Side-chain swaps in a nanobody directed at the TNT 1-94 Pol polyprotein

The surface covered by this nanobody combines an exposed strand near the target's N terminus with a neighbouring helical face, where leucines lie among charged side chains. The target is a segment of the retrovirus-related Pol polyprotein from transposon TNT 1-94, from Pentapetalae.

Target sequence: MSSYKFDIDKFNGSNDFTLWKLKMKAVLVHQGCAAALEAADKLRITMTDDEKKAMLEKAHSLILLSLTDEVLREVSEETTAAGMWKMLEDKFP

Starting nanobody: DVQLVESGGGLVQPGGSLRLSCAYSGSSYRVDIVDWYRQAPGKERELVAGIRRYRSGRADSTNYADSVKGRFTISRDSAKNTVYLQMNSLKPEDTAVYYCNAWVTRDLRVSSYWGQGTQVTVSS

Predicted starting complex, target first:
Amino acid sequence: MSSYKFDIDKFNGSNDFTLWKLKMKAVLVHQGCAAALEAADKLRITMTDDEKKAMLEKAHSLILLSLTDEVLREVSEETTAAGMWKMLEDKFP
Amino acid sequence: DVQLVESGGGLVQPGGSLRLSCAYSGSSYRVDIVDWYRQAPGKERELVAGIRRYRSGRADSTNYADSVKGRFTISRDSAKNTVYLQMNSLKPEDTAVYYCNAWVTRDLRVSSYWGQGTQVTVSS
């Protein structure tokens, strides 16, 4: 069994956003929830409604956990992983 | 670092119950996400249940795979640093090695940890 371990810096608004995004996408892929960042129509073919919900909620939680409180305050109203991700991209060049 | 130890597995008849424990220990930690996964022989690992704590101090949020919803309950006892998976109405298809996975925050970092797994066998 792989003991693949992640240990990453939270995104604080000033550190390398592109690098943080790459690391965060790797986490989401490894956790089986990278599809949470894609359009909803790509999800319907491969998953039940409850599987989609669990995956979407997990992705949202992982992104949220990987932000400092200051950054989280800027995007906390987004209830979806995709929404939060887009808002981060809009707010941080 | 954080150590995770699963326990509570065993052999049980269909319809029976087991309670799995994921005990975590270590210094300087806040355990925010704990998931239970399982892996049957020849199959991919699948998420079974998760429990999450929001930073805003809201109550824990839980989620379940369709195949276990209504039969399994995840809960957390922070005083004992343990997350439980209560498994009721067990079926042969629940046979697997069950693993816990935890996401832990420290100040400016986030890390993941895995336990070694506990075997659950449901057979008559």

All structures, and all gains or losses in binding, are computed rather than measured. Residues are numbered sequentially along each chain, without an antibody numbering scheme. Each round modifies the best design so far, called the current lead.

1. V110I alters a CDR3 valine that pairs its backbone with target Ile8 and rests against Ile8 and Ser66. The predicted change in binding is an increase, and the variant becomes the current lead. Isoleucine keeps those contacts and reaches target Leu65, so its extra carbon probably fills hydrophobic space between strand and helix.

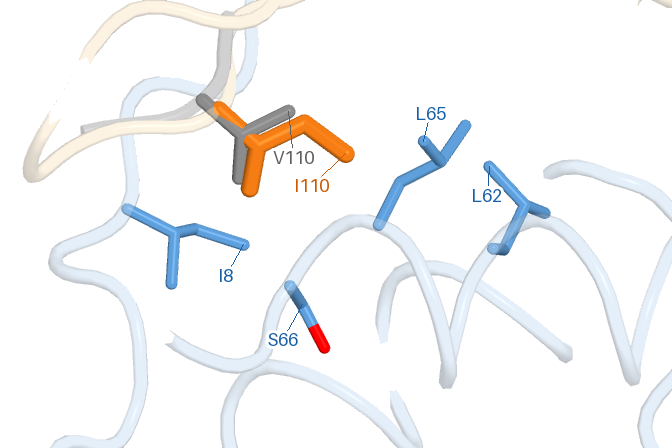
V110I beside target Ile8, Leu62, Leu65 and Ser66, with the old side chain gray, the new one orange and target residues blue. In every panel, a dashed line is a polar contact in that particular model; the discussion ignores those that don't recur across predictions.

2. S112R replaces a CDR3 serine hydrogen-bonded to the backbone of target Phe6. The swap is predicted to reduce affinity sharply and is dropped. The variant cannot be placed reliably on the target, so its contacts are unknown. Arginine may be too large to sit beside the paired backbones.

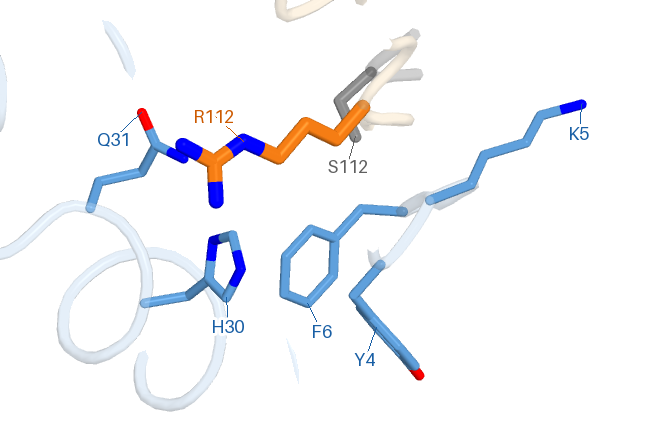
S112R laid onto the earlier design's pose, near target Tyr4, Lys5, Phe6 and Gln31.

3. L108V changes a CDR3 residue that bonds to target Lys10, backbone to backbone. Predicted binding is on par with the current lead, which stays. Valine makes the same bond, suggesting that the main chain matters more here than the side chain.

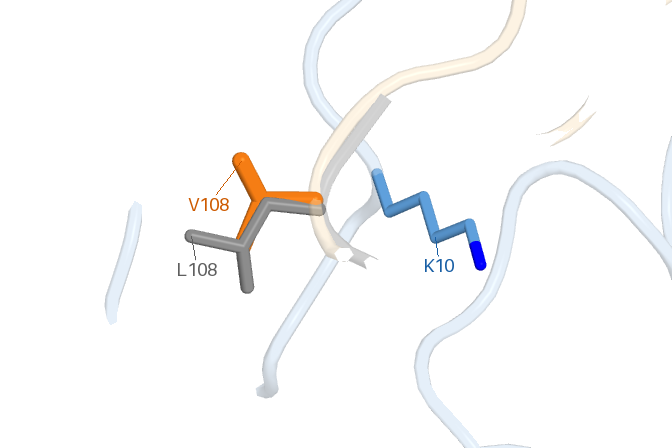
L108V beside target Lys10.

4. T105I swaps a CDR3 threonine lying against target Leu65. Compared with the current lead, it produces looser modelled binding and is set aside. Isoleucine still touches Leu65, but binder Asp32 and Ile110 no longer do. The larger side chain may displace its neighbours from a leucine they share.

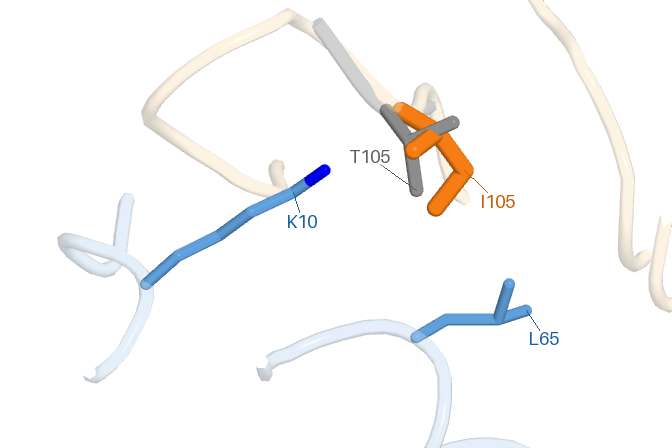
T105I with target Lys10 and Leu65.

5. R52L removes a CDR2 arginine that forms a salt bridge with target Glu57 and leans on Lys58. Relative to the current lead, it strengthens the predicted association and is carried forward. Leucine settles against target Ser61. A compact nonpolar contact may be worth more here than an ion pair that must immobilise a long side chain and compete with water.

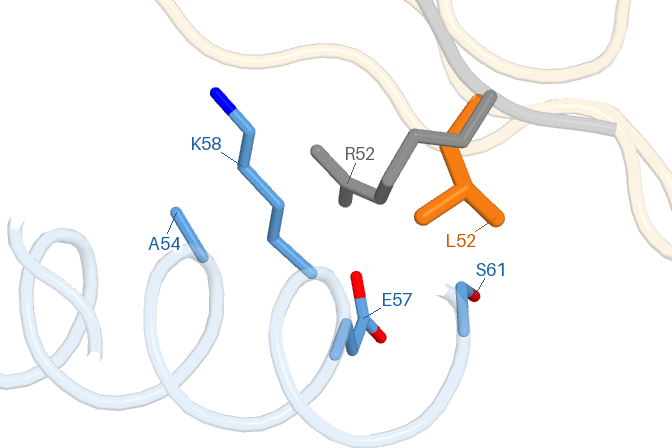
R52L with target Ala54, Glu57, Lys58 and Ser61.

6. I110V restores the original valine where isoleucine contacts target Leu65 and Ser66. The mutant is expected to bind less avidly than the current lead, so Ile110 remains. The backbone bond to target Ile8 survives while the Leu65 contact disappears, supporting the interpretation of round 1.

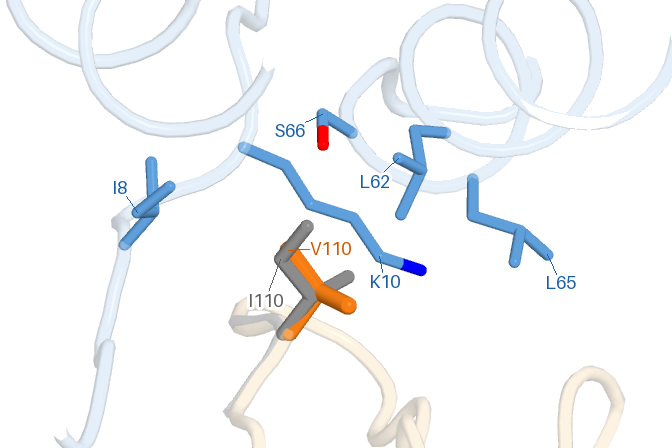
I110V among target Ile8, Leu62, Leu65 and Ser66.

7. D35Y replaces the CDR1 aspartate that pairs with the charge of target Lys58. The computed effect on binding is a large decrease, and the swap is discarded. Tyrosine only grazes target Lys58, Ser61 and Leu62, while binder Ile33 and Leu52 lose contacts on that helix. The loss of the salt bridge and the added bulk probably both contribute.

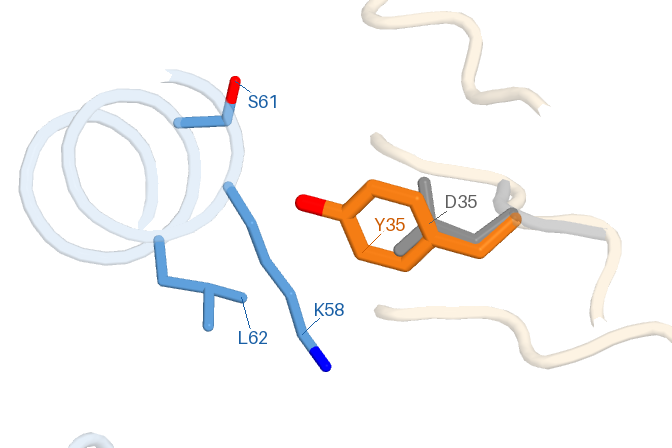
D35Y near target Lys58, Ser61 and Leu62, with the old binder laid onto the new pose.

8. R109H exchanges a CDR3 arginine that makes salt bridges to target Asp7 and Asp9. In the modelled complex this is an affinity-reducing change, and it is not kept. The nanobody adopts a different pose, with histidine hydrogen-bonded to target Glu57. Shorter and mostly uncharged, histidine seems unable to hold the acidic strand.

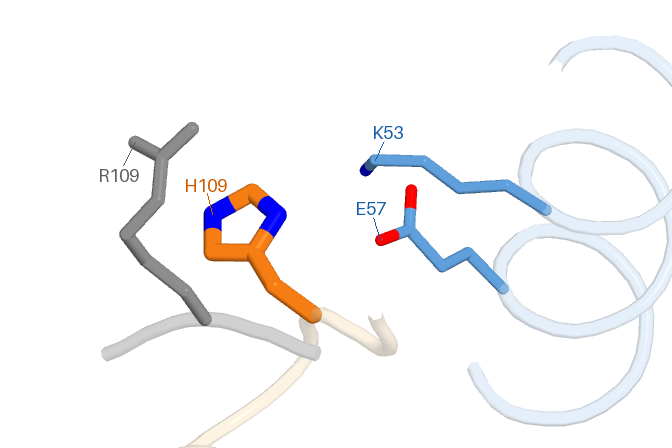
R109H near target Lys53 and Glu57, with the old binder laid onto the new pose.

9. L108T and S112N together alter CDR3 residues bonded to the backbones of target Lys10 and Phe6, respectively. The variant is predicted to bind more tightly than the current lead, and both swaps are adopted. Both backbone pairings persist and Asn112 adds packing against Phe6, although binder Trp114 leaves target Ser3. The new packing could help, as could threonine's preference for extended strands, but neither swap can be credited alone.

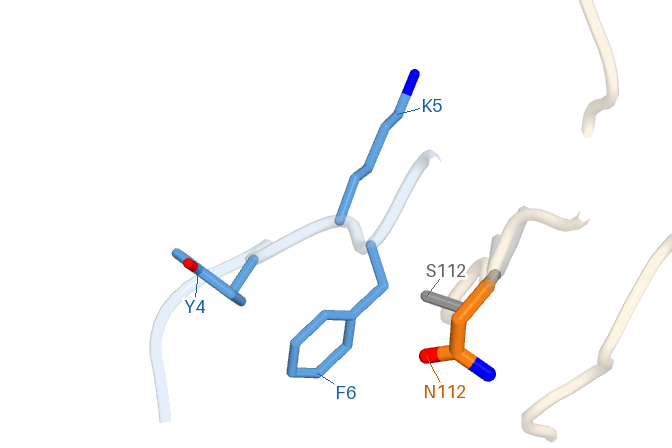
S112N beside target Tyr4, Lys5 and Phe6.

10. L52F enlarges the CDR2 leucine, which now touches target Glu57 and Ser61. It gives looser computed binding than the current lead, so leucine stays. Phenylalanine meets the same residues, but the binder's own Ser61 loses its hydrogen bond to target Glu57. The ring may crowd this part of the helix.

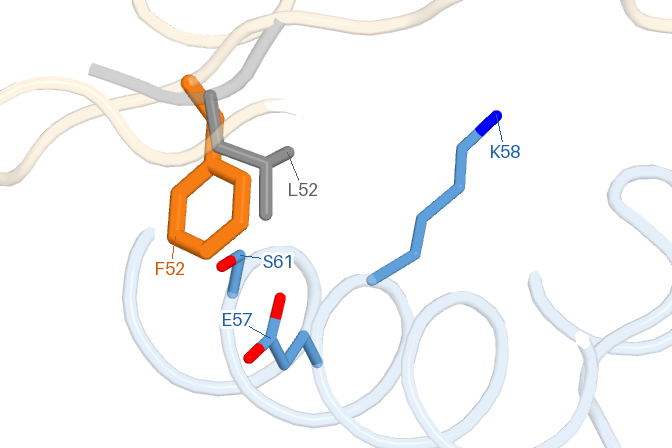
L52F with target Glu57, Lys58 and Ser61.

11. I33L moves the branch point of a CDR1 side chain that sits on target Leu62 and Leu65. This weakens the predicted association, and the current lead is unchanged. Leucine contacts target Lys58 and Leu62, while binder Leu52 parts from target Glu57 and binder Asp107 from target Lys10. Because the two isomers are similarly hydrophobic, shape is the likely cause.

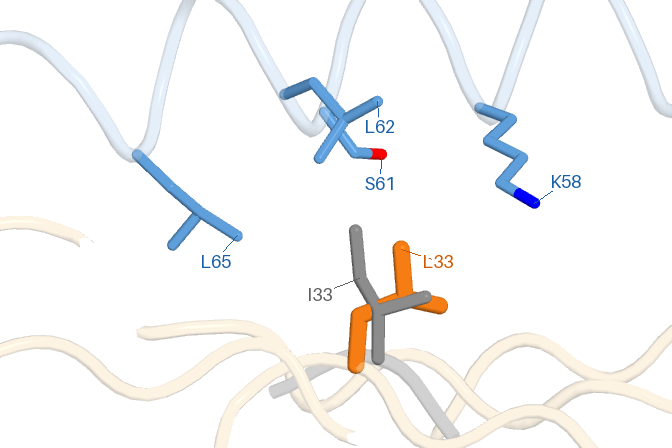
I33L facing target Lys58, Ser61, Leu62 and Leu65.

12. I33F and I110V change two residues that share target Leu65, with the first also touching Leu62 and the second Ser66. The double mutant is expected to bind far less avidly and is dropped. Phe33 lies against target Lys58 and Leu62, Val110 against Ile8 and Ser66, and neither reaches Leu65. Valine was already unfavourable in round 6, so the larger loss hints at an added cost from phenylalanine, which is not tested alone.

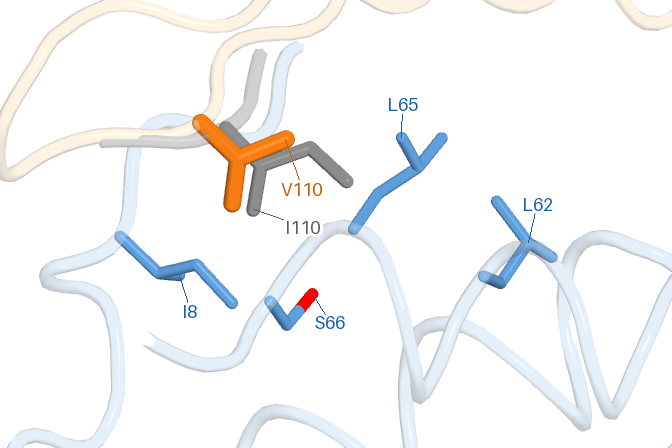
I110V with target Ile8, Leu62, Leu65 and Ser66.

13. R109K replaces the arginine that bridges target Asp7 and Asp9, bonds to the Asp7 backbone and lies along Ile8. The predicted change in binding is essentially none, and arginine is retained. Lysine keeps the Asp9 salt bridge and Ile8 contact but releases Asp7. Taken with the histidine result, this suggests that a long, positive side chain is the main requirement.

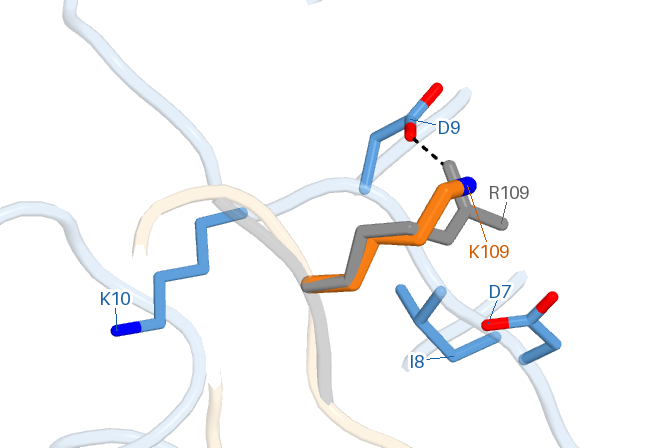
R109K along target Asp7, Ile8, Asp9 and Lys10.

14. D107G and I110V alter a CDR3 aspartate whose backbone bonds to target Lys10 and the isoleucine resting on target Leu65 and Ser66. The pair reduces modelled affinity and is not carried forward. Glycine preserves its bond, but Val110 again misses Leu65, and binder Arg106 loses its own bond to Lys10. Valine could account for the decline, leaving the effect of glycine unresolved.

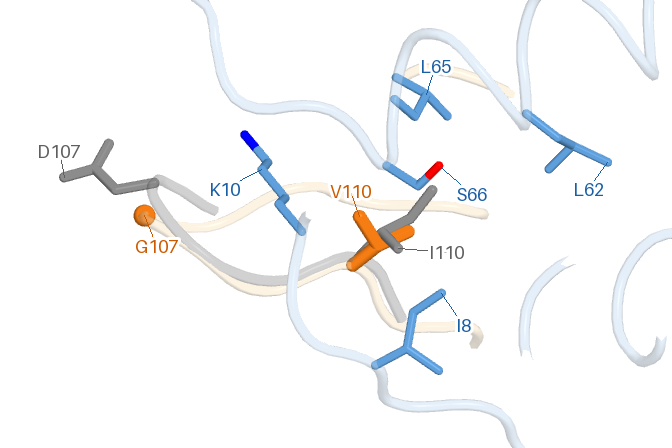
I110V and D107G with target Ile8, Lys10, Leu65 and Ser66.

15. W103I shrinks a CDR3 tryptophan that spans target Phe6, Val27, Gln31 and Leu62 and hydrogen-bonds to Gln31. Predicted binding is tighter, and this variant becomes the current lead. Isoleucine keeps only Phe6 and Leu62, but binder Ile110 now reaches target Phe6, Asn112 bonds to the backbone of target Tyr4, and Thr105 meets target Lys10. The smaller residue may let CDR3 seat better along the strand, despite losing some contact with target Lys5 and Asp7.

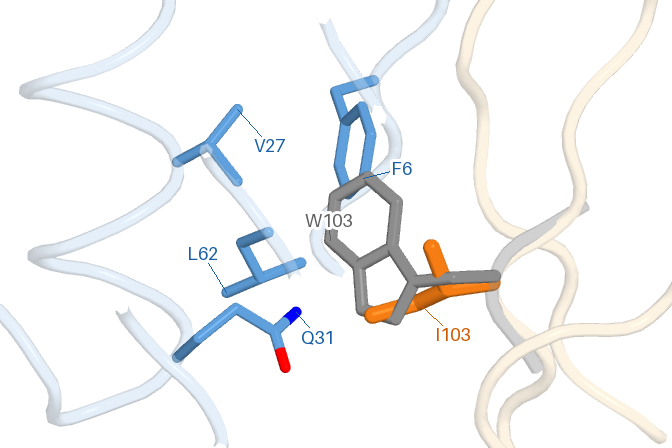
W103I among target Phe6, Val27, Gln31 and Leu62.

16. N101S and S111A trim two CDR3 residues, the first just brushing target Gln31 and the second lying against target Asp7. Together they produce about equivalent computed binding, so neither is adopted. Ser101 has no consistent partner on the target, and Ala111 still touches Asp7. Both original side chains appear to contribute little, though opposing effects could cancel.

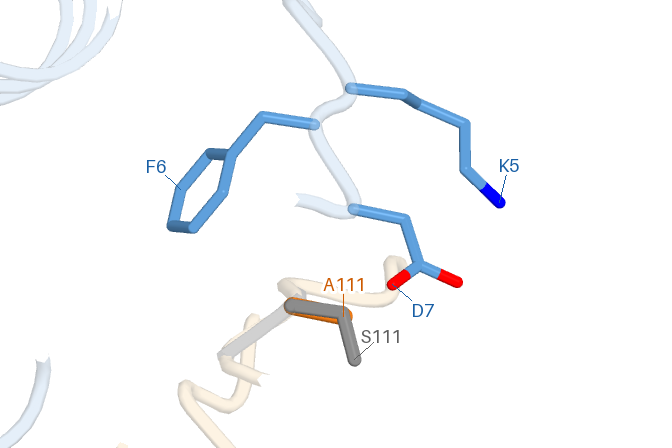
S111A beside target Lys5, Phe6 and Asp7.

17. I33T puts a smaller, polar residue in place of the isoleucine, which now contacts target Lys58 and Leu62. The swap weakens the modelled association and is discarded. Threonine makes no lasting target contact, and binder Lys69 loses its salt bridge to target Asp50. Threonine branches as isoleucine does, so this site apparently needs nonpolar bulk as well as shape.

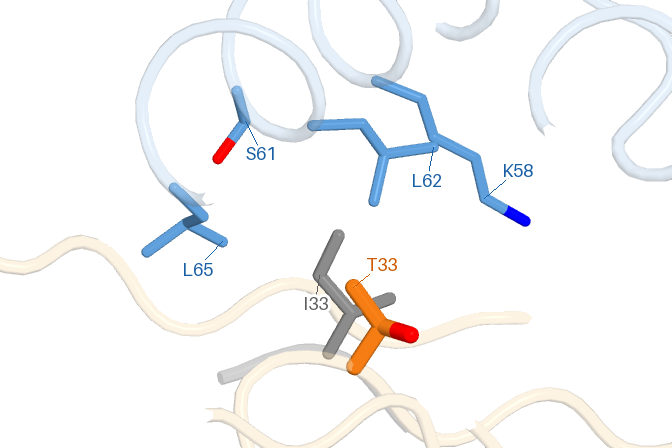
I33T facing target Lys58, Ser61, Leu62 and Leu65.

18. I103V shortens the isoleucine that sits against target Phe6 and Leu62. The mutant is expected to bind much as the current lead does, and isoleucine stays. Valine holds both contacts, although binder Ile110 slips off Phe6. Either small branched hydrophobe seems sufficient.

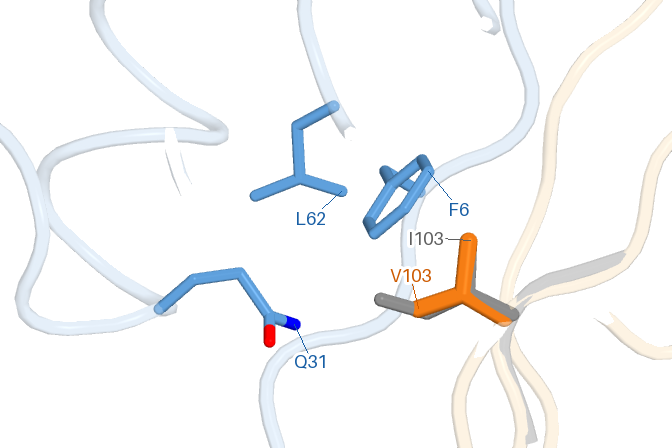
I103V with target Phe6, Gln31 and Leu62.

The best design overall comes from round 15 and carries R52L, W103I, L108T, V110I and S112N. Its interface is modelled with confidence, and its predicted binding is far better than that of the starting nanobody.

Final nanobody: DVQLVESGGGLVQPGGSLRLSCAYSGSSYRVDIVDWYRQAPGKERELVAGILRYRSGRADSTNYADSVKGRFTISRDSAKNTVYLQMNSLKPEDTAVYYCNAIVTRDTRISNYWGQGTQVTVSS

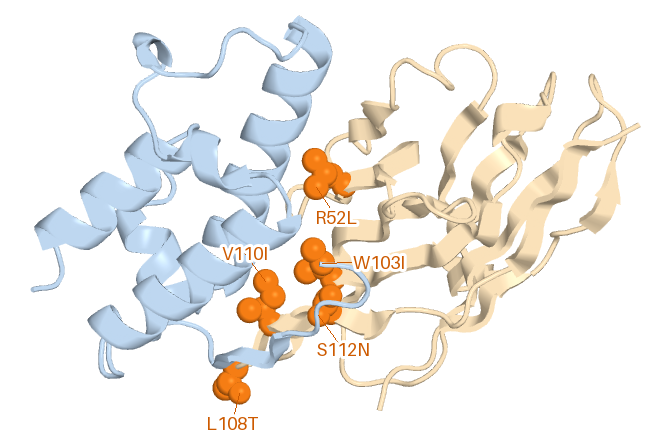
The final complex, with the target pale blue, the binder pale orange and side chains that differ from the start shown as orange spheres.

The predictions favour a binder whose CDR3 runs along the target strand, pairing the backbones of positions 108, 110 and 112 with target Lys10, Ile8 and Phe6. Thr108 and Asn112 are favoured as a pair, and position 109 suits arginine or lysine opposite the strand's aspartates. Isoleucine at 110 links that strand to target Leu65, while isoleucine or valine at 103 covers target Phe6 and Leu62. Against the helix, the preferred binder residues are Ile33 on Leu62, Asp35 opposite Lys58, Leu52 on Ser61 and Thr105 beside Leu65.

The predictions argue most strongly against arginine at binder position 112, tyrosine at 35, and phenylalanine at 33 combined with valine at 110. They also disfavour histidine at 109, isoleucine at 105, arginine or phenylalanine at 52, tryptophan at 103, valine at 110, and leucine or threonine at 33. Overall, they favour closely fitted aliphatic side chains, intact backbone pairing, and complementary charges facing target Lys58 and Asp9.